User: The target is the sulfurtransferase TusD from Buchnera aphidicola subsp. Schizaphis graminum.

Target sequence: MNYTVLVTGSAYGTQNASTAFLFCQSLIKMSHILNSVFFYCDGVLNANNFNKPSVDEFDLLSAWKQLNEKNKVKLYVCVSAASRRGVIEDEKISNTKIKNGNFASFFQSSGLLELAYSIKISDRIIQF

Starting nanobody, numbered sequentially along the chain: EVKLVESGGGLVQPGGSLRLSCAASGFTDNNLYMAWYRQTPGKQRDLVADIAPNGIADYGDSVKGRFTISRDNTKNTVYLQMNSLKPEDTAVYYCTAEEFYVYNPGGGTESWGQGTQVTVSS

Here is the predicted structure of the unmutated complex.
Amino acid sequence: MNYTVLVTGSAYGTQNASTAFLFCQSLIKMSHILNSVFFYCDGVLNANNFNKPSVDEFDLLSAWKQLNEKNKVKLYVCVSAASRRGVIEDEKISNTKIKNGNFASFFQSSGLLELAYSIKISDRIIQF
Amino acid sequence: EVKLVESGGGLVQPGGSLRLSCAASGFTDNNLYMAWYRQTPGKQRDLVADIAPNGIADYGDSVKGRFTISRDNTKNTVYLQMNSLKPEDTAVYYCTAEEFYVYNPGGGTESWGQGTQVTVSS
């Protein structure tokens, strides 16, 4: 089955995002198709590259990195929600990227059109 | 422990083709990420291509359109089809694999093959 997962909870302080990651891993192990994970509302805080868990906390940033890089799952972040919450992409000036943002490179900024497309091609939509 | 057995390297003329194979065994989960790297003497290893458990693949810029990575789920084998070979493709090619761990994300163990020489020369 084809899935889209929505994440509205922040990286820490709630269980929404960690539960969402474990669900994504379970989908992949069961040979389901995970089309994308879409982050909006407070979920955009998952994309903050400066998140630093303590040694005894679940390392959620590394978890999303693994999902993107090794499982090739697209991680879309609502750009307006991210900007409003201080999660800012690096600037581009004359095709040169200035490393002044805190938006982790394995996430992609996106609008509602990408979410709508992911929903259109999915059999199931699960929100966390 | 994941074990990787590489084959298919050799000497070929420019414009020729080779197909590299990498058979994986000893893994505990079918979520095996696999990749090909290459290294020339005195240089860093470069990612050539990688493939996720679901078959989605990516390529290094210098090989896009010429190389194709694929996997055979029934044999747990990954292939690198190399077409239109150039002298600059001469390198030792290494197969790599990584298993995912649910309880320690990002802490998977990367395994490497011993490498196979590809030489593209007149």

Expert: All structures and outcomes here are computed predictions, assessed at the binding interface, rather than measurements.

User: What do N31A, A52H and F100Q do to the binder?

Expert: Predicted binding is far weaker than for the starting design. Binder Phe100 originally rests against target Gln66, Lys70 and Asn71, and binder Ala52 against target Asn71 and Lys72. Losing the ring or crowding the alanine's site could hurt, but the mutant's placement is too uncertain to tell.

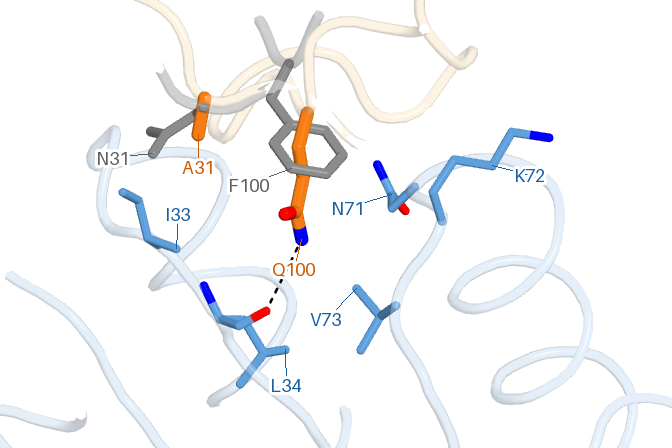
F100Q and N31A near target Asn71 and Lys72, with the old binder overlaid on the new pose (old side chains gray, new orange, target residues blue). Here and below, any dashes link polar atoms that lie close in one sampled model; the discussion ignores those that don't recur across predictions.

User: What about P53Y, F100T and Y101L?

Expert: They are predicted to strengthen binding greatly, making this the best design so far. Replacing phenylalanine, binder Thr100 still touches target Lys70 and adds hydrogen bonds to target Asn71 and, through its own backbone, Gln66. Binder Leu101 nestles against target Ile28 and Lys29, where tyrosine had no lasting contact. Binder Tyr53 makes no consistent contact, so the CDR3 pair probably matters more.

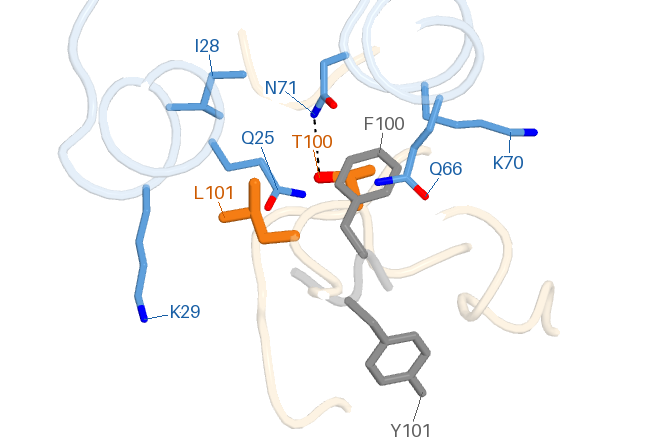
F100T and Y101L with target Ile28, Lys29, Gln66 and Asn71.

User: And D58W with G106N?

Expert: This pair is expected to reduce affinity and is dropped. Binder Asp58 forms a salt bridge with target Lys72, which the uncharged tryptophan only grazes. Beside the replaced glycine, binder Pro105 loses its packing against target Phe58 and Ser62.

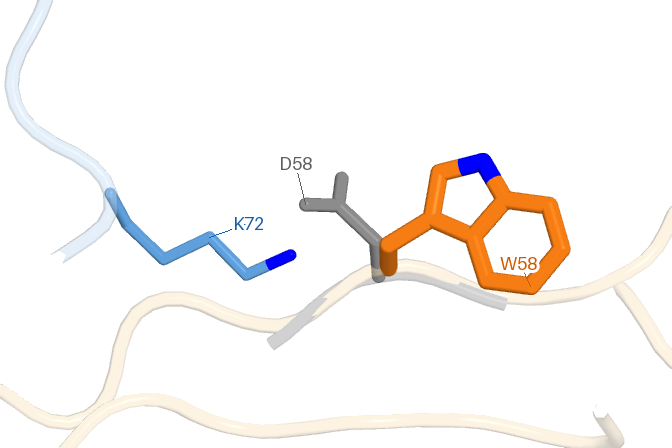
D58W beside target Lys72.

User: How do N31Y and G106L fare?

Expert: Predicted binding is weaker. Binder Tyr31 gains packing and a hydrogen bond at target Lys29, but binder Pro105 again leaves target Phe58 and Ser62. Both mutants replacing binder Gly106 share this loss, suggesting that the loop relies on glycine's flexibility.

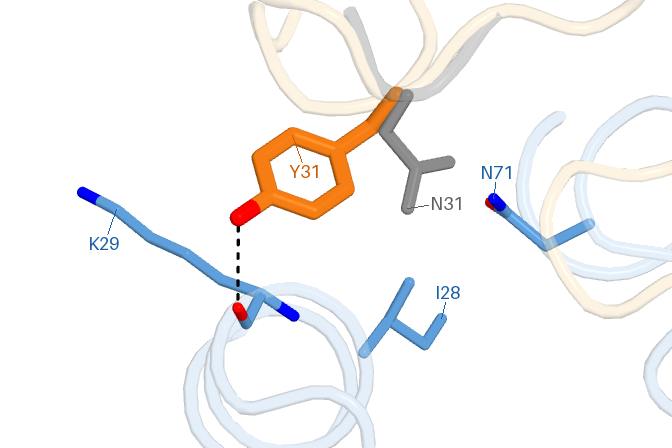
N31Y with target Ile28, Lys29 and Asn71.

User: What happens with I51R, I56W and A57S?

Expert: They are predicted to impair binding severely. Binder Trp56 keeps isoleucine's contact with target Lys72 and reaches target Asn35, while the other two positions stay out of contact. The binder shifts, perhaps to accommodate the larger ring, and its Glu98 and Thr100 stop packing against target Lys70.

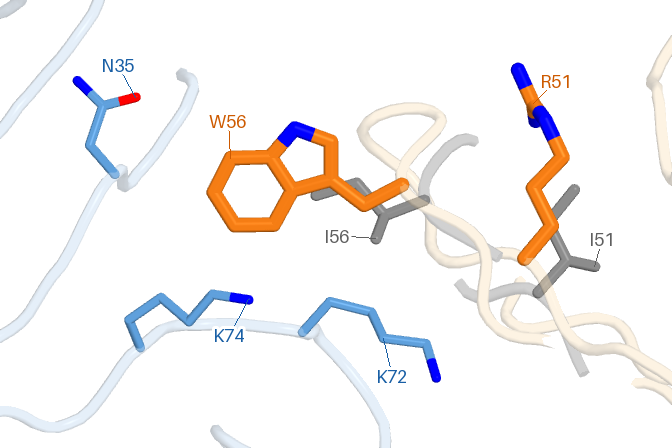
I56W and I51R with target Asn35, Lys72 and Lys74.

User: And D58Q, E98Y and T100D?

Expert: Predicted binding is much weaker. Binder Asp58 and Glu98 give up their salt bridges to target Lys72 and Lys70. Their neutral replacements still touch those lysines, which suggests that charge matters. Binder Asp100 makes different hydrogen bonds from threonine, and its neighbour Leu101 leaves target Ile28 and Lys29.

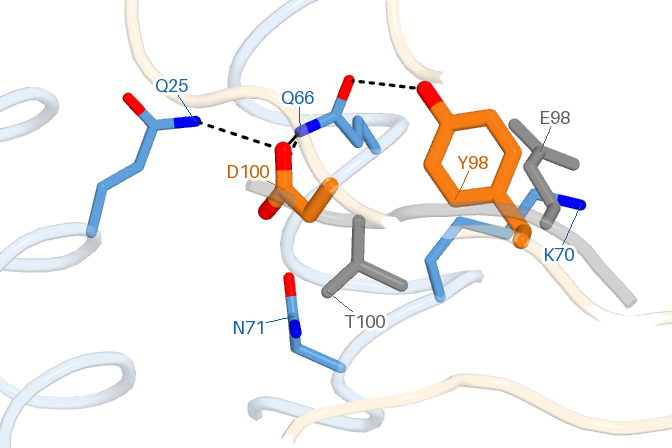
T100D and E98Y with target Gln25, Gln66 and Lys70.

User: What about Y33D, I51Y and T100Q?

Expert: These are expected to reduce affinity sharply. They remove binder Tyr33 and Thr100, which both lean on target Lys70, along with threonine's hydrogen bond to target Asn71. No reliable bound arrangement emerges, so the new contacts are unknown.

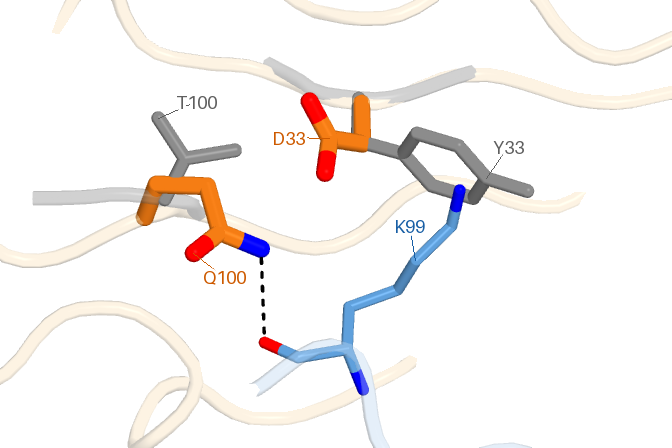
T100Q and Y33D with target Lys99, the old binder overlaid on the new pose.

User: How do N31H and E110P fare?

Expert: They are predicted to improve binding slightly, giving a new best design so far. Where asparagine only brushed the target, binder His31 lies against target Ile28 and Lys29 and hydrogen-bonds to the Ile28 backbone. A compact polar ring plausibly suits both jobs, though binder Pro110 could contribute without touching the target.

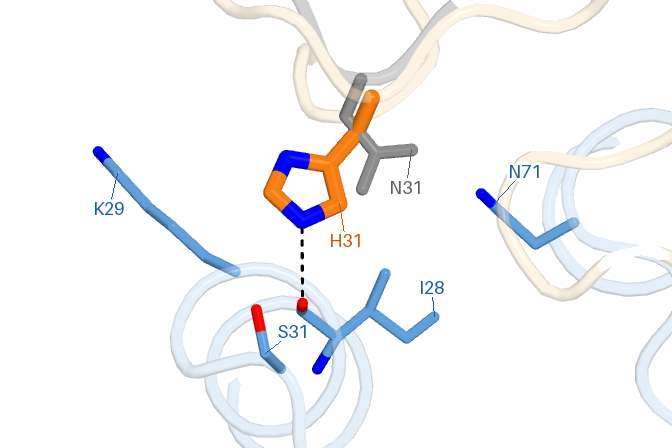
N31H with target Ile28, Lys29 and Ser31.

User: What do H31F, V102H and Y103V do?

Expert: Predicted binding is far weaker. Phenylalanine cannot make histidine's side-chain hydrogen bonds, and valine lacks the reach of binder Tyr103, which touched target Phe58 and bonded to the backbone of target Asp59. With no trustworthy placement for the mutant, these explanations remain tentative.

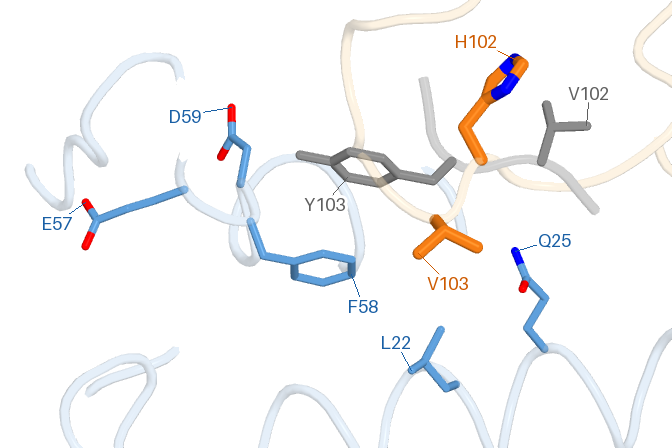
Y103V and V102H with target Gln25, Phe58 and Asp59.

User: And E98D, T100F and L101Y?

Expert: They are predicted to weaken binding greatly. Binder Asp98 preserves the salt bridge to target Lys70, but the binder moves. Its Phe100 takes over leucine's patch on target Gln25, Ile28 and Lys29, and threonine's hydrogen bond to target Asn71 disappears. The two restored aromatics seem to fit less well than the smaller pair.

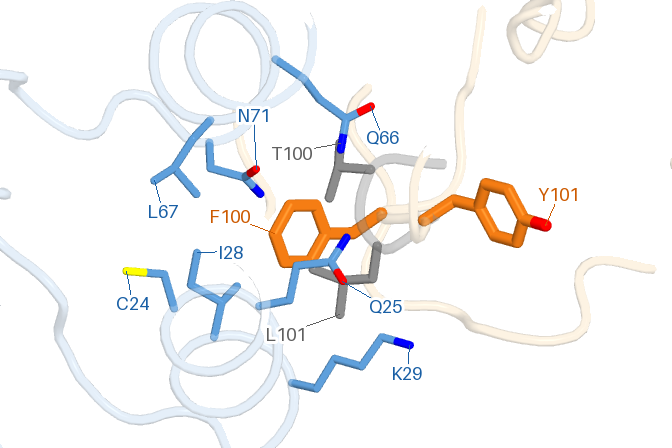
T100F and L101Y with target Gln25, Ile28, Lys29 and Asn71.

User: What about D29F, H31R and M34L?

Expert: This mutant is expected to reduce affinity. Binder Arg31 merely skims target Lys29, losing histidine's hold on target Ile28, perhaps because a long flexible chain settles poorly there. Neither binder Phe29 nor Leu34 makes a stable contact to compensate.

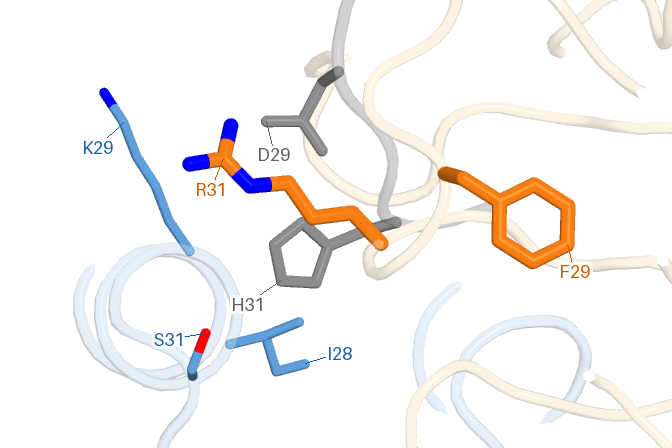
H31R and D29F with target Ile28, Lys29 and Ser31.

User: What happens with H31I, I56W and P105D?

Expert: Predicted binding is much weaker. Binder Ile31 loses histidine's contacts, and binder Asp105 finds no partner. Binder Trp56 touches target Ile33 as well as Lys72, but the pose shifts and binder Thr100 loses its bond to target Asn71. Both I56W mutants move, hinting that tryptophan is too bulky here.

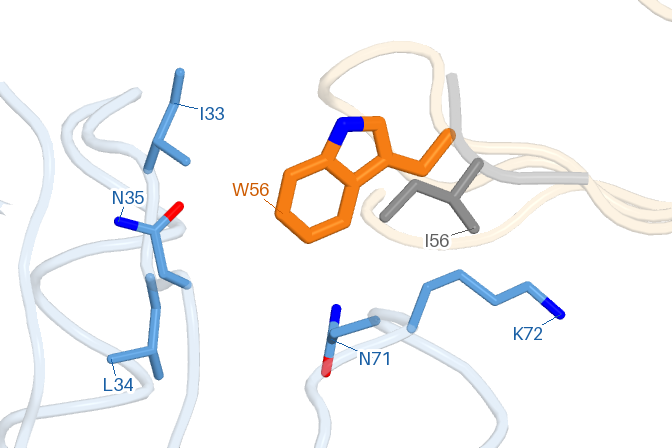
I56W with target Ile33, Asn71 and Lys72.

User: And D29F with V102P?

Expert: Predicted binding is essentially unchanged, so the best design so far stands. Binder Pro102 loses valine's backbone hydrogen bond to target Gln66, and binder Phe29 gives up only a faint contact. Meanwhile, binder Tyr53 picks up packing on target Ile28 as binder His31 loses it, so gains and losses may cancel.

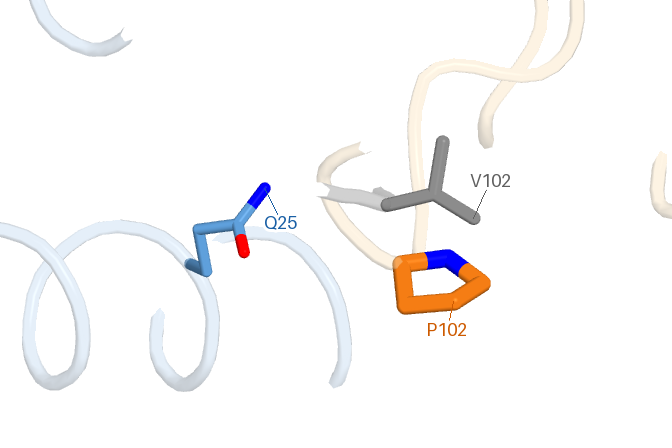
V102P beside target Gln25.

User: How do A57Y, L101N and V102Q fare?

Expert: They are predicted to impair binding greatly. Binder Asn101 trades leucine's packing on target Gln25, Ile28 and Lys29 for a backbone hydrogen bond to target Gln66. A polar side chain probably suits that patch poorly. Binder Gln102 reaches target Leu22 and Gln25, but binder Asp58, next to the new Tyr57, loses its salt bridge.

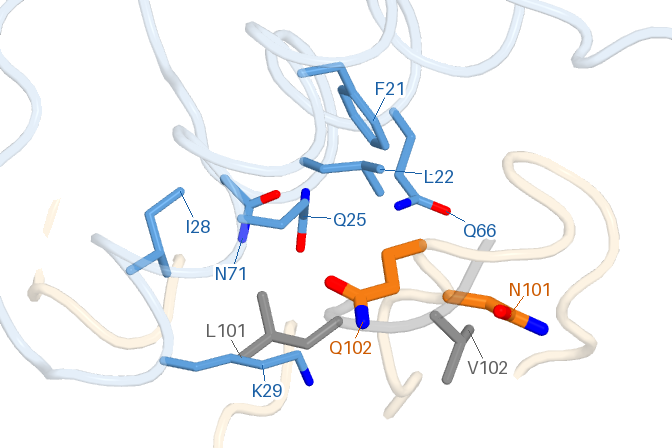
V102Q and L101N with target Leu22, Gln25, Ile28 and Gln66.

User: What about M34L, V102P and N104S?

Expert: These are expected to enhance affinity slightly, and all three are kept. Their own contacts do not explain it: binder Leu34 has none, its Pro102 swaps a backbone bond for a light touch on target Gln25, and its Ser104 grazes target Gln66 as asparagine did. The benefit may be indirect, since binder Tyr103 gains packing on target Phe21 and binder His31 bonds to target Ser31.

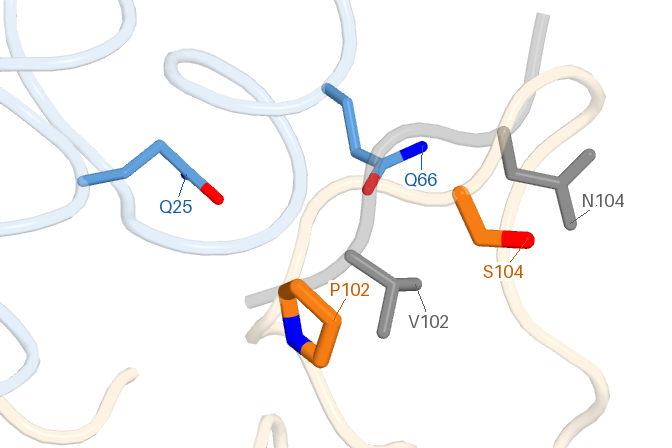
V102P and N104S with target Gln25 and Gln66.

User: And Y33R, Y103K and G108L?

Expert: Predicted binding is far weaker. Binder Tyr33 lay against target Lys70, which arginine might repel, and lysine is unlikely to replace binder Tyr103's broad packing around target Phe21 and Phe58. The mutant cannot be placed reliably, so neither explanation is certain.

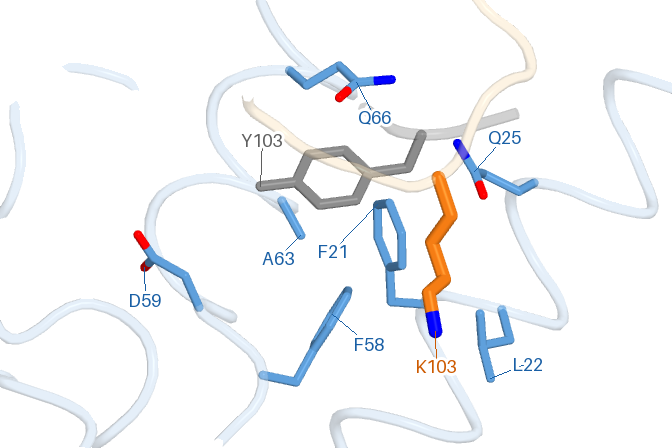
Y103K with target Phe21, Phe58, Ala63 and Gln66.

User: Which design is best overall, and what does this target want?

Expert: The best carries N31H, M34L, P53Y, F100T, Y101L, V102P, N104S and E110P. Its predicted binding is far stronger than the starting design's, with moderate confidence in the modelled interface.

Final sequence: EVKLVESGGGLVQPGGSLRLSCAASGFTDNHLYLAWYRQTPGKQRDLVADIAYNGIADYGDSVKGRFTISRDNTKNTVYLQMNSLKPEDTAVYYCTAEETLPYSPGGGTPSWGQGTQVTVSS

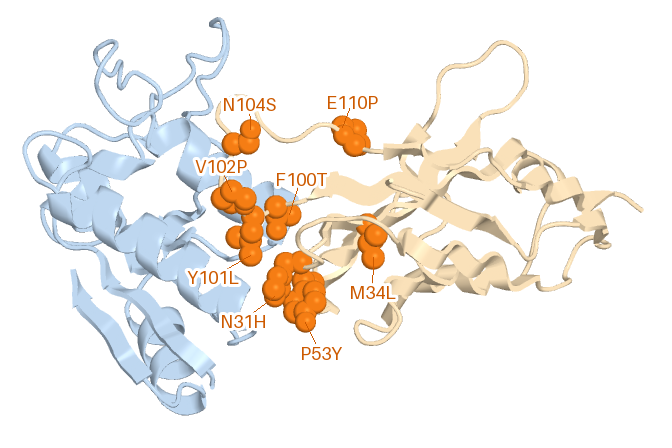
The whole final complex, with the target pale blue, the binder pale orange and side chains that differ from the start as orange spheres.

The predictions favor acidic residues facing the target's lysines: binder Asp29 at target Lys29, binder Glu98 at target Lys70, and binder Asp50 and Asp58 at target Lys72. The binder's Tyr33, Ala52 and Ile56 add packing along target residues 70 to 72.

They also favor a small polar Thr100 in the binder to meet target Asn71, a hydrophobic Leu101 and a hydrogen-bonding His31 against target Ile28 and Lys29, and an aromatic Tyr103 against target Phe21 and Phe58.

Because the changes come in groups, individual roles are inferred. Still, the predictions argue against neutralizing the binder's Asp58 or Glu98, putting bulky rings at its positions 56 or 100, and replacing its Tyr33, Tyr103 or Gly106.